Q: The target is SsrA-binding protein.

Target sequence: MGSERKPIPHGCAVEDDVKILARNRRARHDYAIEEDFEAGIALEGSEVKSIRAGHASIAEAYVRVSEGGAWVVGMHVARYKPAGAFQPDETRSRRLLLHEREIRVLAVGVERRGMTIIPLELYLRGKLVKLRIGLGRGKRQYDKRQELRRREDERTAQRARSYRHGGDDR

Starting binder sequence: QSFEDLSEDIQEVLNEAISEIKREMGGISEELVDIFREVAFLIMANAKSPEEFEAVAKKVLAEKGLDFSEYSYYMYSAYSNARADQ

Co-folded model of the target and the binder:
Amino acid sequence: MGSERKPIPHGCAVEDDVKILARNRRARHDYAIEEDFEAGIALEGSEVKSIRAGHASIAEAYVRVSEGGAWVVGMHVARYKPAGAFQPDETRSRRLLLHEREIRVLAVGVERRGMTIIPLELYLRGKLVKLRIGLGRGKRQYDKRQELRRREDERTAQRARSYRHGGDDR
Amino acid sequence: QSFEDLSEDIQEVLNEAISEIKREMGGISEELVDIFREVAFLIMANAKSPEEFEAVAKKVLAEKGLDFSEYSYYMYSAYSNARADQ
């Protein structure tokens, strides 16, 4: 059977066959998400145990993209109590596992389109820890932005469409 | 001494990671699947901590003619999740 996915309805959590471990509900109120991605996370074994037990939070987390990768910053993973020895810092930055194409889309979104990358949901797909991240625009400046957006709509329509580079010319 | 000697929980995690590779590469031969299982086993057996993962994985992948940079993120995810079950 094919693993063909139906489009995820707007506002829905990740698709079936996953177990949600944490949500960033404020993110969807604060941002209009235009595109989302499933990322893996580079984790240590003790961190995986804590995450599977539900002892992680993405409420204050954000994603930084740069040359060579993307990282989730401010994600909290509680220490795994039975191991009282050396364990990672609870809020260490963690590398996200994404395809190069996805990293390029995220980088263009941030650098050229003024967008923000926000963690949305932390979940298990099978036994693998995954993070859904969204590329979106802030909503809080809506009243101020209505006037600016009217002026920008004319300019953005001209510019945004002509700046689709970094795609398939490889 | 082989992938089949790992616990069922560990085998399940590693097979899920291999399935992820299959999906994203548009399918792979069964010969390559067997190679990835052997690679995953060798990494589990020889990398006793996350600090050892990179050196072990580079060596093991290179011995099979595979590029570390292409597969490292799948193998690291599999490794860390599988060690939680040891």

Every structure and binding outcome discussed here is computed, not measured.

The first step is S80I, in binder helix 4. The serine rests against target L43 and hydrogen-bonds to its backbone. Is S80I predicted to favour binding or disfavour it?

A: Neither, it seems, so the starting design remains the template, the best design so far. I80 touches L43 without the hydrogen bond, and binder P50 and E51 ease away from target E44. The extra nonpolar surface may just offset the lost bond.

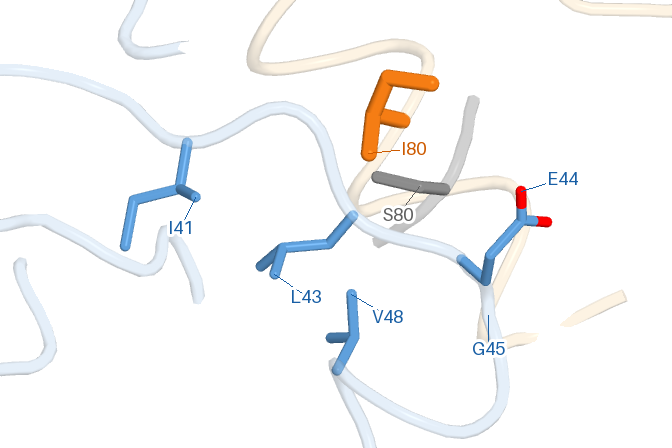
S80I beside target L43, E44 and V48, with the old side chain gray, the new one orange and target residues blue. Throughout, dashed lines are the polar contacts of just the one model drawn; the text follows the consensus of the predictions, so the two can differ.

Q: Binder Y76, also in helix 4, lies against target A42. Is predicted binding enhanced by Y76E?

A: Yes, greatly enhanced in the prediction, and this becomes the template. E76 forms a salt bridge with target R95 and leans on L97. Glutamate probably suits the spot because its carboxylate pairs with the arginine while its methylenes meet the leucine.

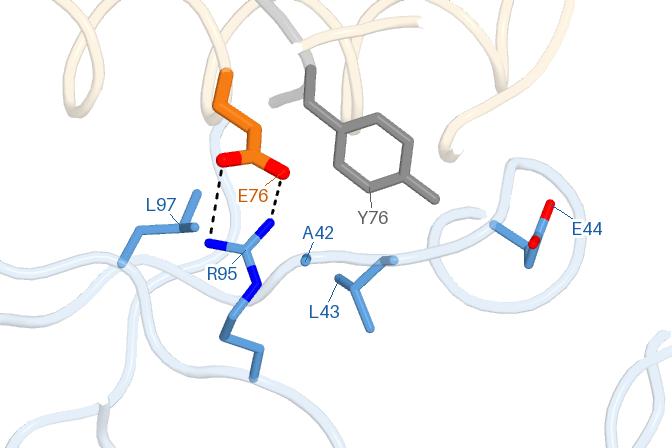
Y76E with target A42, R95 and L97.

Q: Binder P50, in helix 3, now only grazes target E44. True or false: compared with the template, P50N changes predicted binding very little.

A: True, and the template stays. N50 hydrogen-bonds to target E44 and the backbone of L43. These bonds may simply replace ones to water, leaving little net gain.

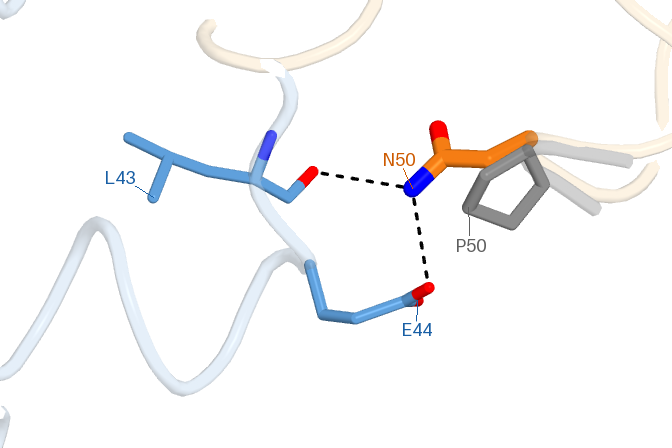
P50N with target L43 and E44.

Q: In binder helix 1, E24 sits near target E38, another negative charge. Is the E24D variant predicted to bind more tightly than the template?

A: Yes, it is modelled as binding more tightly, so the template now carries Y76E+E24D. D24 brushes target H99 and is no longer close to E38. The shorter side chain probably relieves repulsion between the two acids.

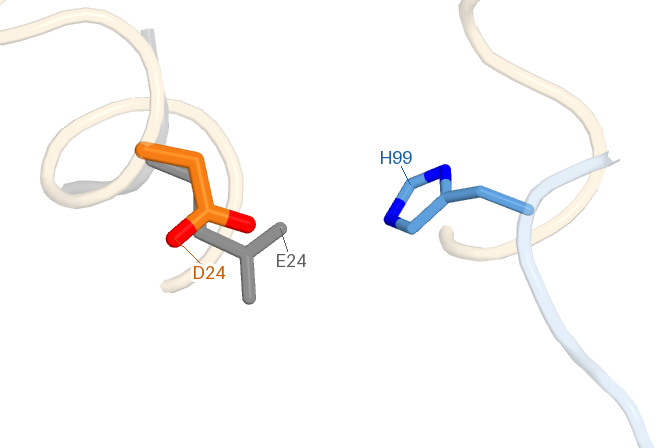
E24D with target H99.

Q: Binder S77, in helix 4, lightly touches target L97, L128 and K130. Is S77F expected to be affinity-enhancing or affinity-reducing?

A: Expected to be strongly reducing, so serine stays. F77 presses against target G40, L97 and K130, and binder Y73 loses its hydrogen bond to K130. The ring seems too large for this space and may disturb its neighbours.

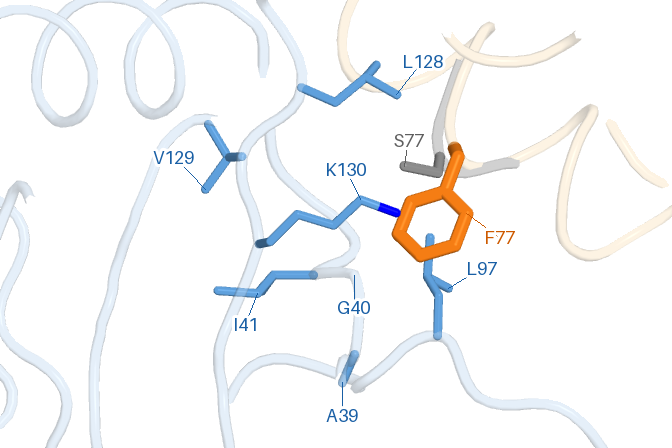
S77F among target G40, L97, L128 and K130.

Q: Near the end of helix 4, binder D85 forms salt bridges with target R52 and K127. What happens to predicted binding when the binder carries D85E?

A: It probably deteriorates, and the template keeps D85. E85 retains both bridges, and binder E12 gains one with target K127, but binder A84 loses contact with target K49. Fitting a longer side chain between the same partners may shift the helix end.

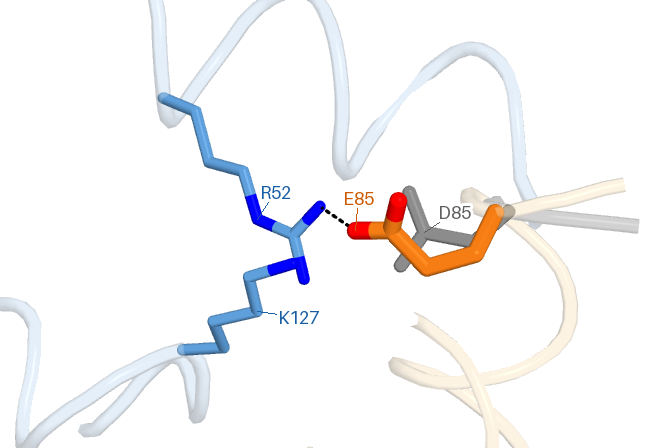
D85E with target R52 and K127.

Q: Binder E20, in helix 1, pairs with target K130 but also lies near the like charge of E38. Does E20D favour or disfavour binding in the prediction?

A: It disfavours it, so E20 stays. D20 keeps the salt bridge and avoids E38, while binder Y74 gains a hydrogen bond to target H99. These contacts do not explain the decline.

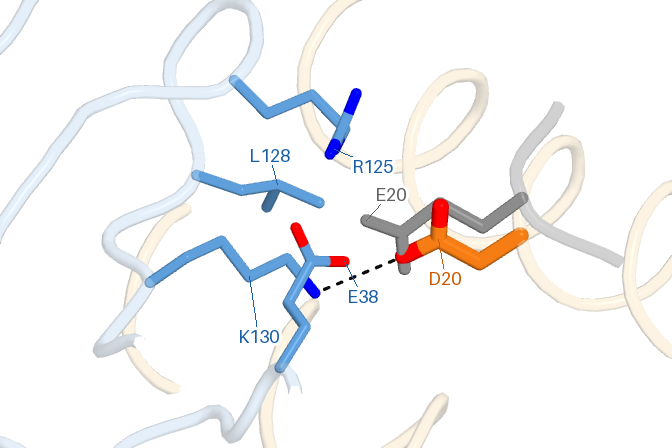
E20D with target E38, R125, L128 and K130.

Q: Earlier in that helix, binder D9 makes a salt bridge with target K127. Does the substitution D9E enhance computed binding?

A: No, it is essentially unaltered, and D9 is retained. E9 makes only glancing contact with K127. The lost bridge may matter little because that lysine has another partner in binder D85.

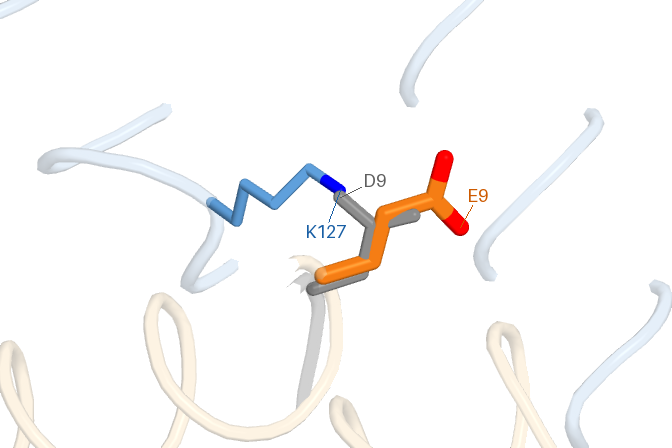
D9E with target K127.

Q: Back in helix 4, binder S80 still hydrogen-bonds to the backbone of target L43. True or false: S80A changes predicted binding very little.

A: False; predicted binding deteriorates, and the substitution is dropped. A80 only skims target I41, L43 and V48. Alanine gives up the hydroxyl and is probably too small to repay that loss through packing.

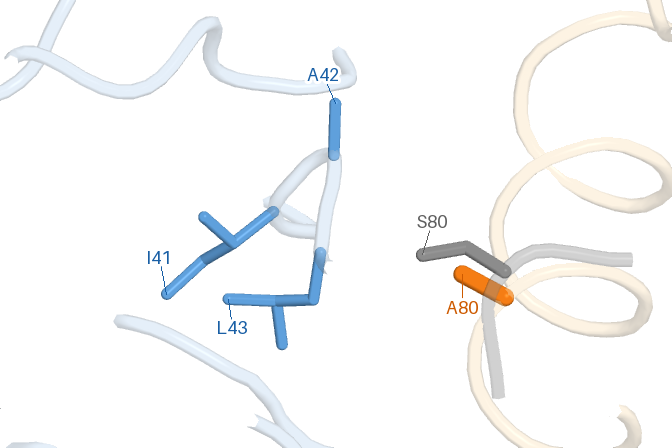
S80A with target I41, A42 and L43.

Q: That leaves the serine bonded to target L43. With Y76E+E24D now present, is the S80I variant predicted to bind more tightly than the template?

A: Yes, the prediction is tighter binding, and the template becomes Y76E+E24D+S80I. I80 nestles against target A42, L43 and L97, although the hydrogen bond goes and binder A84 stops packing against target K49. Broader hydrophobic contact probably outweighs those losses. The same substitution was neutral in the starting design. Removing the bulky Y76, one helical turn away, may have made room, though no variant separates that effect from E24D.

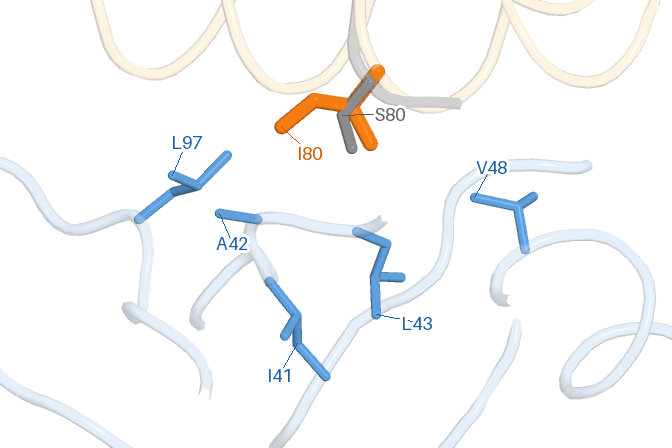
S80I among target A42, L43, V48 and L97.

Q: Binder Y73, in helix 4, contacts target A39, L97, L98 and H99, and hydrogen-bonds to K130 and the backbone of E38. Is Y73N expected to enhance affinity or reduce it?

A: Expected to reduce it, so tyrosine stays. N73 still meets target L97, L98 and H99 and bonds to the L98 backbone, but loses A39 and both original hydrogen bonds. Binder A84 also parts from target G45. A small amide probably covers this patch less well than a ring.

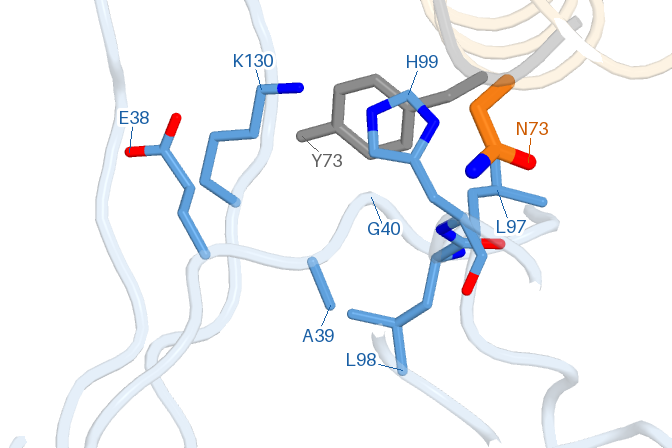
Y73N with target E38, A39, L97, L98, H99 and K130.

Q: Binder N81, in the same helix, rests on target L128, hydrogen-bonds to the backbone of V129, and uses its own backbone to bond with R52. What happens to modelled binding with N81Q?

A: It probably deteriorates sharply, and N81 is kept. Q81 touches target L128 and V129 and preserves the V129 bond, but loses the one to R52. Three other links vanish: binder Y73 to target E38, binder A84 to target K49, and binder D85 to target K127. One extra methylene may push the helix out of position.

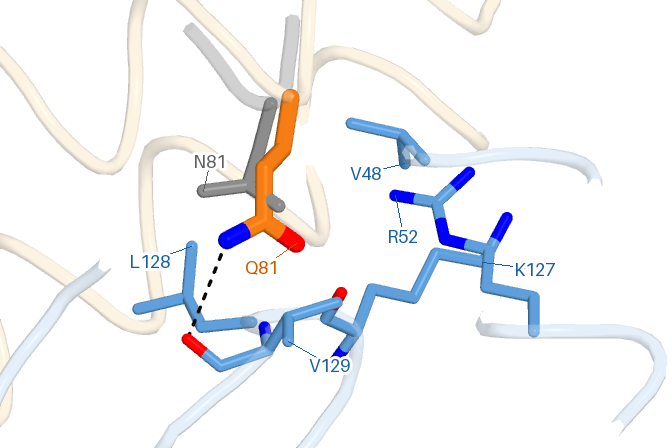
N81Q with target R52, K127, L128 and V129.

Q: Binder R23, in helix 1, lies near another positive charge, target R125. Is R23N predicted to favour binding or disfavour it?

A: Apparently neither, so the template stands. N23 has no lasting contact with the target. The repulsion it removes may be weak, since flexible arginines can turn towards water.

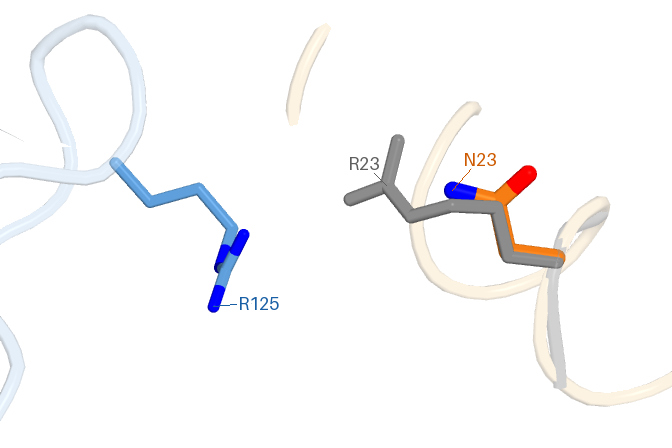
R23N with target R125.

Q: Binder E16, also in helix 1, lies along target R125 and L128. Is predicted binding enhanced by E16L?

A: No, it is essentially unaltered, and E16 stays. L16 contacts target G126, K127 and L128 but leaves R125. This looks like an even exchange of contacts, with no reward for added hydrophobicity.

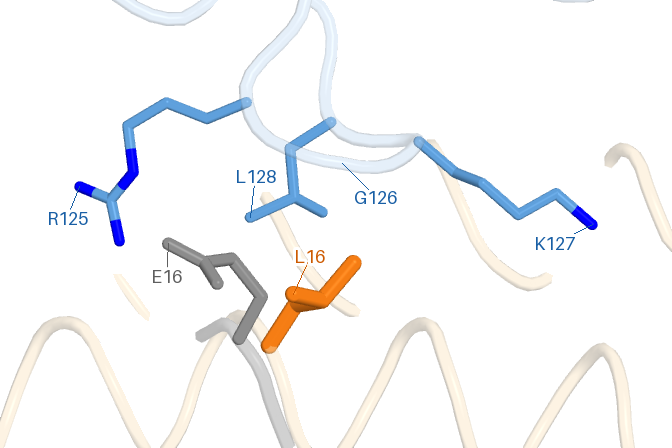
E16L with target R125, G126, K127 and L128.

Q: E16D shortens that same glutamate beside target R125 and L128. True or false: it changes predicted binding very little.

A: True, so it is not carried forward. D16 touches target L128 and hydrogen-bonds to the backbone of K127. Binder E20 gains contact with target L128, and binder D24 with target P9. With three side chains faring alike, position 16 seems tolerant.

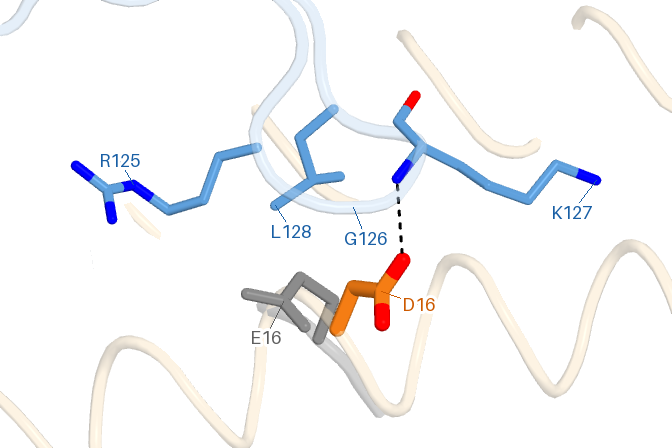
E16D with target R125, K127 and L128.

Q: Binder V13, in helix 1, sits against target K127. Is the V13Y variant modelled as binding more tightly than the template?

A: No; predicted binding is much weaker, and valine stays. Y13 hydrogen-bonds to target R52 and contacts R52, K127 and L128. Target K127 gains a salt bridge with binder E12 but loses the one with binder D85. The large ring probably disrupts this charged cluster, despite adding contacts.

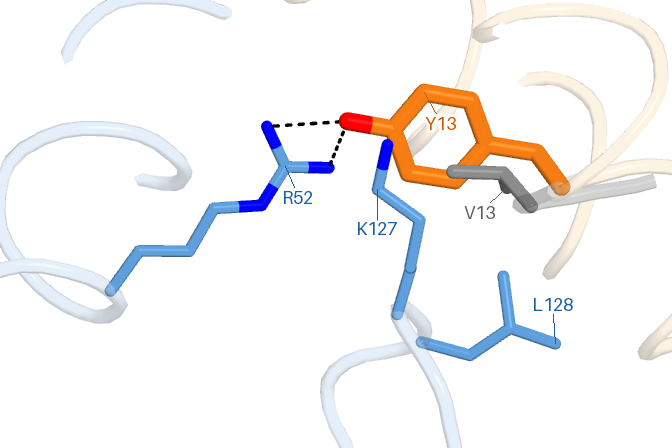
V13Y with target R52, K127 and L128.

Q: In helix 4, binder E76 pairs with target R95 and leans on L97. Is E76W expected to be affinity-enhancing or affinity-reducing?

A: Expected to be greatly reducing, so the template keeps E76. W76 touches L97 but cannot form the salt bridge. Binder Y73 loses its bond to target E38, and binder E16 trades contact with target R125 for a bond to the K127 backbone. Both tyrosine and tryptophan fare far worse here than glutamate, suggesting that charge matters more than bulk.

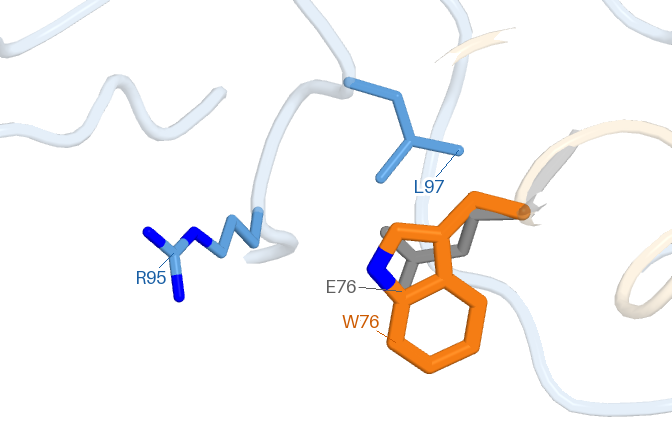
E76W with target R95 and L97.

Q: Binder Y73 still spans target A39, L97, L98 and H99, with hydrogen bonds to E38 and K130. What happens to predicted binding with Y73H?

A: It probably stays level, and the template is unchanged. H73 keeps only the contacts with target L97, L98 and H99. Binder E70 gains a hydrogen bond to target H99 and a salt bridge with R101, while binder Y74 leaves H99 and binder A84 loses target G45 and K49. A ring may preserve packing that asparagine cannot, though the E70 contacts could also be compensating.

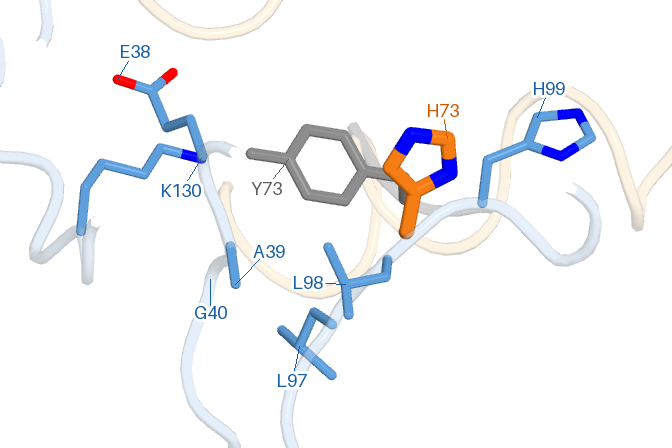
Y73H with target E38, A39, L97, L98, H99 and K130.

Q: Which design is best overall?

A: Y76E+E24D+S80I, which is predicted to bind far better than the starting design and has a confidently modelled interface.

Its sequence: QSFEDLSEDIQEVLNEAISEIKRDMGGISEELVDIFREVAFLIMANAKSPEEFEAVAKKVLAEKGLDFSEYSYYMESAYINARADQ

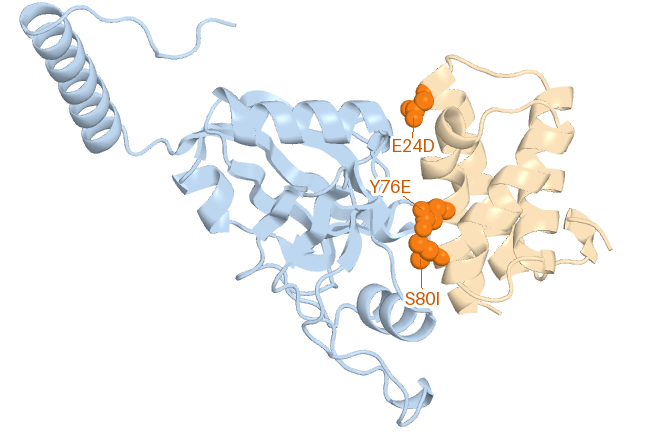
The final complex, with the target pale blue, the binder pale orange and the side chains of Y76E+E24D+S80I as orange spheres.

Q: What does this target want from a binder?

A: The predictions favour an interface built on binder helix 4. They prefer glutamate at 76 for target R95, and isoleucine at 80 for target A42, L43 and L97, at least alongside Y76E+E24D. Position 73 suits a ring, either tyrosine or histidine. Length seems to matter at 81, where asparagine meets the backbone of target V129, and at 85, where aspartate bridges target R52 and K127.

In binder helix 1, they favour compact valine at 13, glutamate at 20 for target R125 and K130, and the shorter aspartate at 24, clear of target E38. Binder positions 9, 16, 23 and 50 tolerate the substitutions tried. The predictions argue against large aromatics at binder positions 13, 76 and 77, longer side chains at 81 and 85, and aspartate at 20, asparagine at 73 or alanine at 80.